# Editing a minibinder against an Actinoplanes DUF222 protein

The target, a DUF222 domain-containing protein from Actinoplanes (possibly just one domain of it): MLNATNQTAPTIAPAHAHLLAELARIRRVLDVLPLPDDTAAKAHQEISETEVALLEADPDRRRITGCLERLALALAASGALDHAGQALSAPLESLAGWLGDSGQSVRDLVGPR

The starting design, a 63-residue minibinder: MTRKEYRAIMWLLKRIPPSRAAARIGQRLIDEHDRTGSEAPLSENIWDFVQTLVAQTRAREAA

The target site includes helical stretches around E69, R70, L73, A76, A77, D82, D108 and L109, and a loop from G111 to R113. The binder meets it mainly with helices 2 and 3. Every residue named below with a number of 66 or higher is the target's, and the rest are the binder's. All structures and binding outcomes here are computed estimates, and none has been measured.

## R24M, R28F and I46K

In helix 2, R24 forms a salt bridge with target D82 and lies against R113. R28 rests on D108, G111 and R113 and hydrogen-bonds to the G111 backbone. In helix 3, I46 touches L109. After R24M, R28F and I46K, does the binder bind more or less avidly?

Prediction: Less avidly, it seems. The mutant has no reliable pose. Methionine and phenylalanine cannot replace the arginines' polar bonds, but the three edits cannot be judged separately.

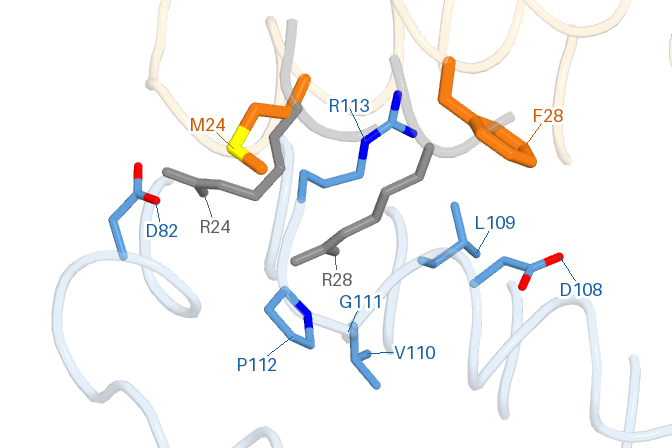
R28F and R24M near target D82 and D108 to R113, with old side chains gray, new ones orange and target residues blue. In every panel, a dashed line is a polar contact in that particular model; a bond that most other predictions lack is treated as absent in the text.

## R28P, I46V and F49S

R28 reaches the target's loop, I46 meets L109, and F49 in helix 3 lies on L73. Does combining R28P, I46V and F49S sacrifice binding strength?

Prediction: Yes, a great deal of it. The model cannot place this mutant with confidence. Proline may disrupt helix 2, while valine and serine offer less nonpolar surface to the target's leucines.

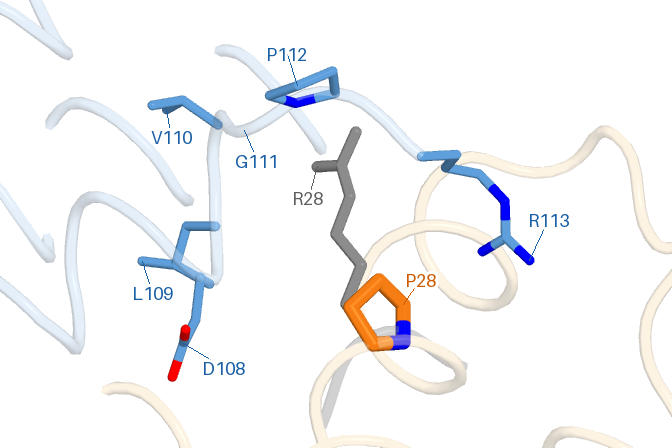
R28P laid onto the earlier pose, beside target D108 to R113.

## R28Y, N45M and I46F

Alongside R28 and I46, this mutant changes N45 in helix 3, which hydrogen-bonds to target E69 and the G66 backbone and sits against E69 and R70. True or false: R28Y, N45M and I46F would outperform the best design so far.

Prediction: False, the mutant would fall far short. No dependable pose emerges. Losing polar bonds at both 28 and 45 is a plausible cause.

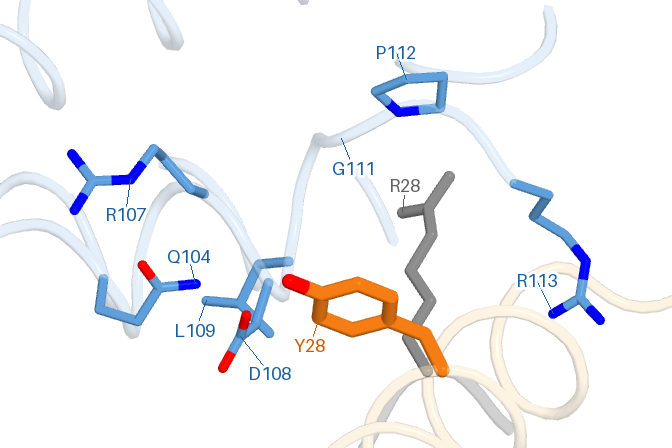
R28Y laid onto the earlier pose, near target D108, L109, G111 and R113.

## Q27S, R28F and N45L

Q27 in helix 2 has no lasting target contact, whereas R28 and N45 both hydrogen-bond to the target's backbone. Would Q27S, R28F and N45L hurt how the binder sticks?

Prediction: Yes, badly. The binder's placement becomes uncertain. Neither phenylalanine nor leucine can hydrogen-bond through its side chain, which may explain the loss, though no edit is isolated.

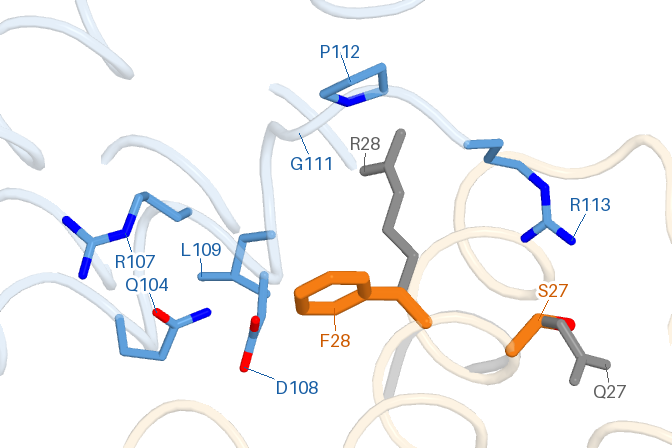
R28F and Q27S laid onto the earlier pose, near target D108, G111 and R113.

## N45E

This edit changes only the asparagine that bonds to target G66 and E69. After N45E, does the binder bind more or less avidly?

Prediction: Far less avidly. No convincing complex forms. Asparagine's amide donates hydrogen bonds, while glutamate normally cannot, and its negative charge probably repels E69.

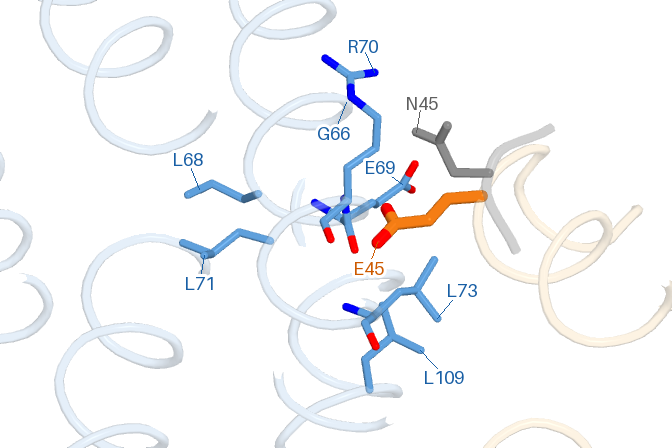
N45E laid onto the earlier pose, among target G66, E69, R70 and L73.

## N45D

Aspartate is nearly the same shape as the asparagine facing target E69 and R70. Does N45D sacrifice binding strength?

Prediction: Yes, heavily. The pose is again unresolved. Matching the size is evidently insufficient, and the nearby positive R70 does not rescue an acid. The site seems to need a neutral hydrogen-bond donor.

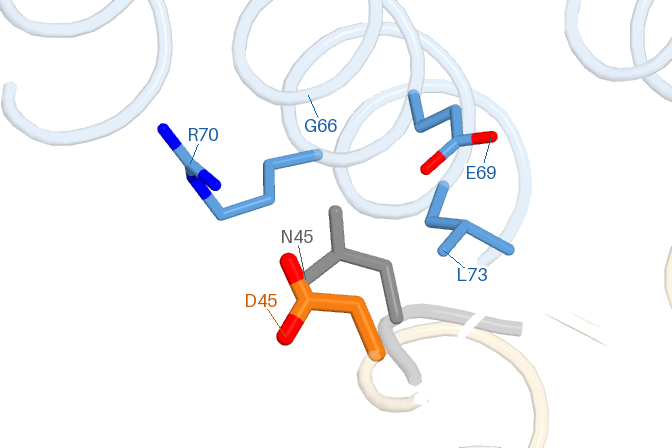
N45D laid onto the earlier pose, beside target G66, E69, R70 and L73.

## R28M

R28 lies along target D108, G111 and R113, and methionine is similarly flexible but uncharged. True or false: R28M would outperform the best design so far.

Prediction: False, it would underperform by a wide margin. This edit alone leaves no trustworthy pose. Arginine's charged, hydrogen-bonding tip probably matters, and every other replacement tried at 28 also lacks it.

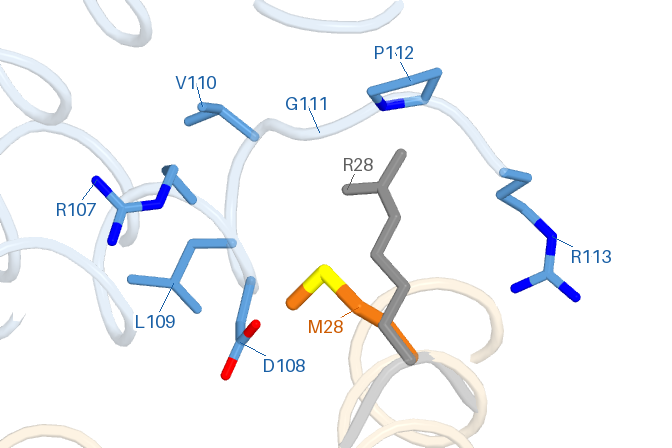
R28M laid onto the earlier pose, near target R107 to R113.

## F49R

The ring of F49 rests on target L73. Would F49R hurt how the binder sticks?

Prediction: Yes, severely. The model finds no settled arrangement. A leucine surface probably needs a nonpolar partner, which neither arginine nor the earlier serine supplies well.

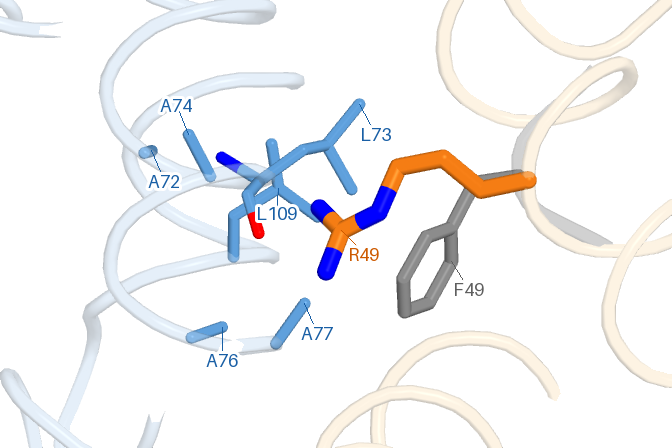
F49R laid onto the earlier pose, near target L73, A76 and A77.

## E32L

E32 sits one helical turn past R28 and makes no consistent target contact. After E32L, does the binder bind more or less avidly?

Prediction: Much more avidly, it seems. L32 settles against target D108. Elsewhere, I25 trades L109 for A76, and A21 leaves A76. The edit probably removes repulsion between two acids while adding some packing. E32L is carried forward in the best design so far.

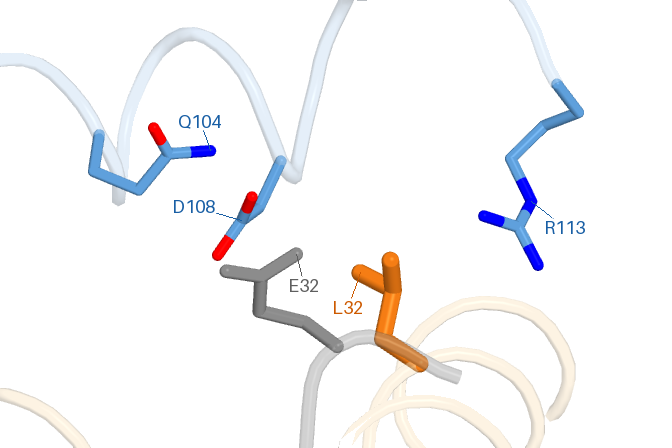
E32L with target Q104, D108 and R113.

## A21I, I25V and N45Q

In helix 2, A21 now touches target A77, and I25 touches A76 and A77. N45 still bonds to G66 and E69. Does combining A21I, I25V and N45Q sacrifice binding strength?

Prediction: Yes, much of it. The docking becomes unreliable. Glutamine keeps the amide but may reach too far, and the other edits could spoil the fit against the target's alanines. Their effects cannot be separated.

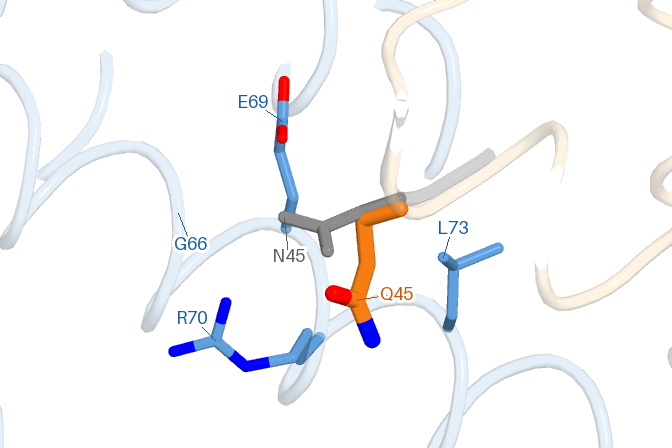
N45Q laid onto the earlier pose, beside target G66, E69, R70 and L73.

## R24Y, L32G and I46L

R24 pairs with target D82, L32 lies on D108, and I46 meets L109. True or false: R24Y, L32G and I46L would outperform the best design so far.

Prediction: False, the mutant would do far worse. It has no well-defined pose. Tyrosine cannot keep the salt bridge, and glycine removes packing and may loosen helix 2, so several causes are possible.

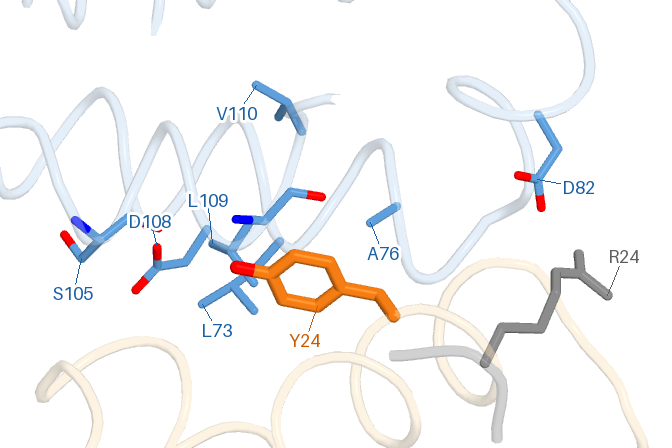
R24Y laid onto the earlier pose, near target D82, D108 and L109.

## S19H

S19 lies in the loop before helix 2, with no stable hold on the target. Would S19H hurt how the binder sticks?

Prediction: No, it should help, actually. H19 makes no lasting contact either. R24 exchanges its D82 salt bridge for a hydrogen bond to the A77 backbone and contact with G79. I46 gains L73, and R28 stops packing against D108. The benefit seems indirect, and these contacts do not reveal how histidine causes it. S19H joins E32L.

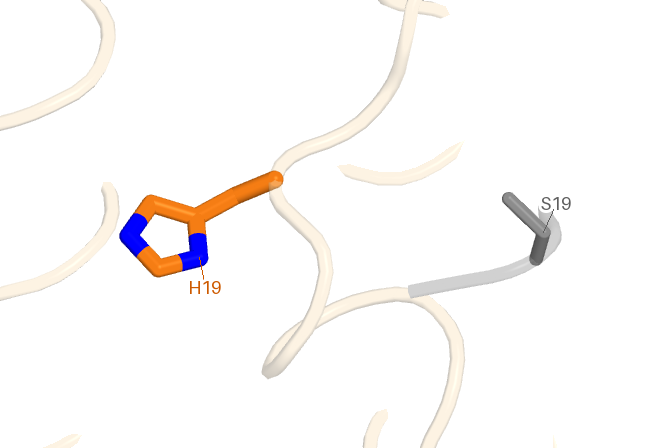
S19H, with the old binder laid onto the new pose and no target residue close enough to draw.

## L29K

L29 in helix 2 only grazes target D108. After L29K, does the binder bind more or less avidly?

Prediction: Far less avidly, although lysine might seem a natural partner for aspartate. The mutant cannot be positioned reliably. So faint a contact does not explain the loss, and leucine may instead support the binder's own fold.

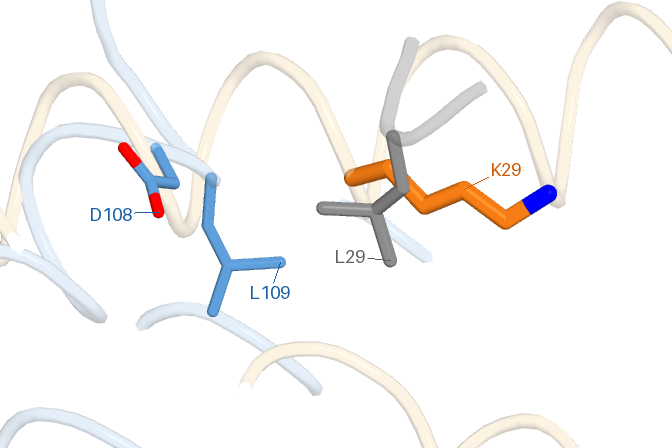
L29K laid onto the earlier pose, beside target D108 and L109.

## G26L, A40E and D48N

G26 in helix 2, A40 in a loop and D48 in helix 3 all lack regular target contacts. Does combining G26L, A40E and D48N sacrifice binding strength?

Prediction: No, strength improves. The new side chains make no steady contacts either, but the pose shifts. R20 gains a salt bridge with target D82 and hydrogen bonds to the A76 and A77 backbone. A21 leaves A77, and R24 leaves A77 and G79. Replacing glycine might stiffen helix 2, but no single edit can take the credit. All three are carried forward.

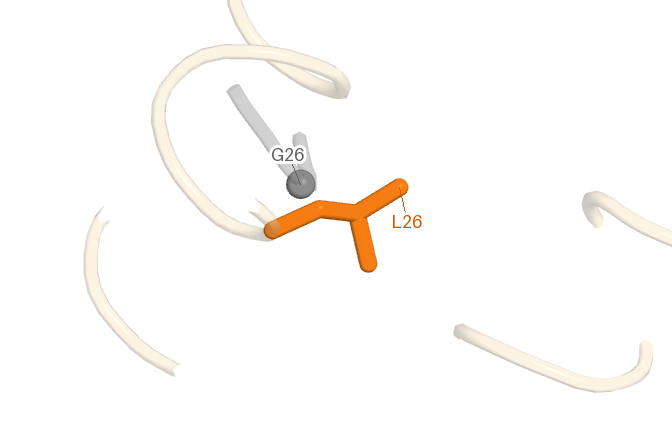
G26L, with no target residue close enough to draw.

## I46K

I46 now rests on target L73. True or false: I46K would outperform the best design so far.

Prediction: False, the two would roughly tie. K46 just brushes E69 and L73, I25 picks up L73, and R28 comes close to the like-charged R113. These changes may offset one another. The tolerance hints that the arginine edits drove the loss in the first mutant, though that was a different background. I46 stays.

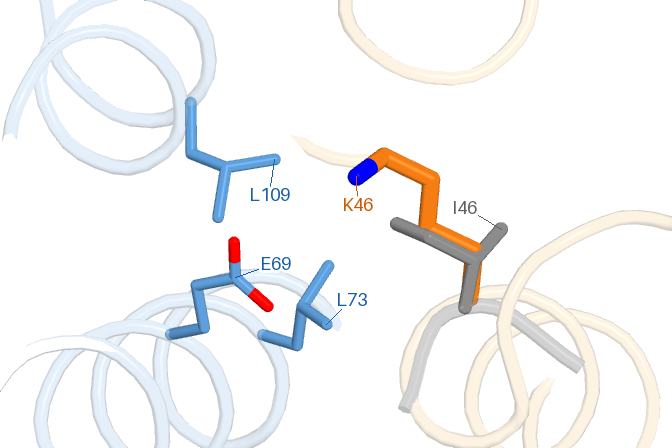
I46K beside target E69, L73 and L109.

## A22P

A22, early in helix 2, lightly touches target A76. Would A22P hurt how the binder sticks?

Prediction: Yes, greatly. P22 skims A77, the pose shifts, and R20 loses its bonds to A76, A77 and D82. New contacts from I25 to A76, R28 to the G111 backbone and L32 to D108 do not compensate. Proline probably distorts the start of the helix and displaces R20.

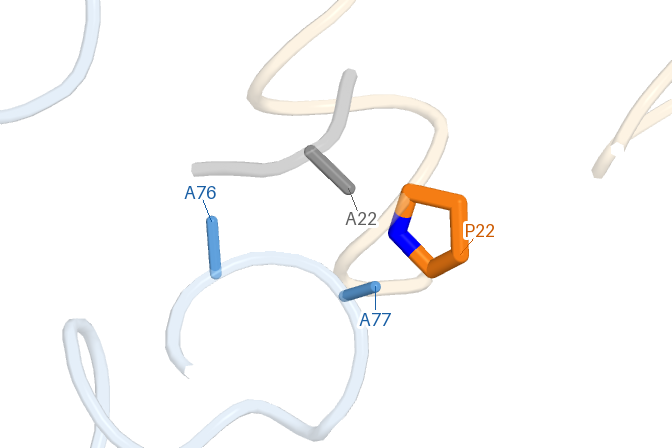
A22P beside target A76 and A77.

## R28L, I46L and L53E

R28 now hydrogen-bonds to the backbone of target D108 and R113 and lies against R113. In helix 3, I46 touches L73 and L53 touches A77. After R28L, I46L and L53E, does the binder bind more or less avidly?

Prediction: Much less avidly. No credible pose remains. Losing R28 fits the earlier R28M result, and a charge against nonpolar A77 may add to the damage.

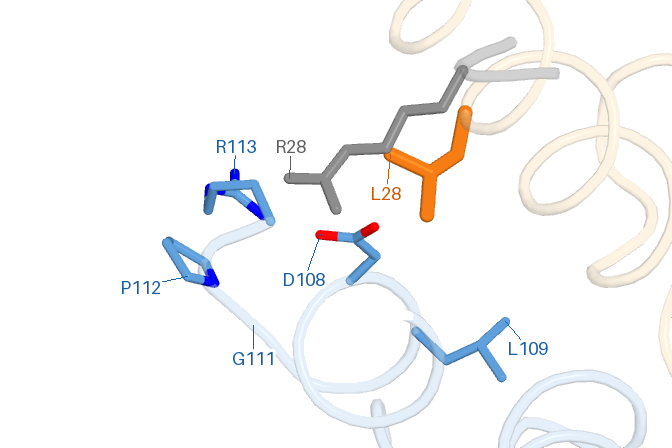
R28L near target D108, L109, G111, P112 and R113.

## The overall best design

The best design carries S19H, G26L, E32L, A40E and D48N. It has a confidently modelled interface and is predicted to bind far better than the start.

Its sequence: MTRKEYRAIMWLLKRIPPHRAAARILQRLIDLHDRTGSEEPLSENIWNFVQTLVAQTRAREAA

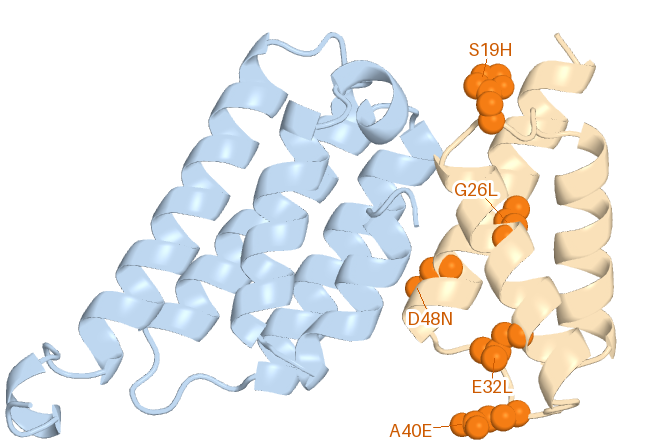
The final complex, with the target pale blue, the binder pale orange and side chains that differ from the start as orange spheres.

## What this target wants from a binder

The predictions favor a nonpolar center flanked by hydrogen bonds. Binder I46 and F49 cover target L73, F49 and L53 cover A77, I25 meets L109, and A21 meets L81. Position 49 appears to need a large hydrophobic side chain, while 46 tolerates lysine.

Around this center, arginines reach the target's backbone. R20 bonds to A76 and A77 and also pairs with D82, R24 bonds to L109 and G111, and R28 bonds to D108 and R113. Of these, only R28 is edited alone, and methionine cannot stand in for it. On helix 3, Q56 bonds to the A77 backbone, and position 45 favors asparagine's short, neutral amide against E69.

The predictions also favor leucine over glutamate at 32, near target D108, and they reward some edits outside the contact surface, such as H19. They argue against acids at 45, arginine at 49, lysine at 29, proline in helix 2 and giving up R28.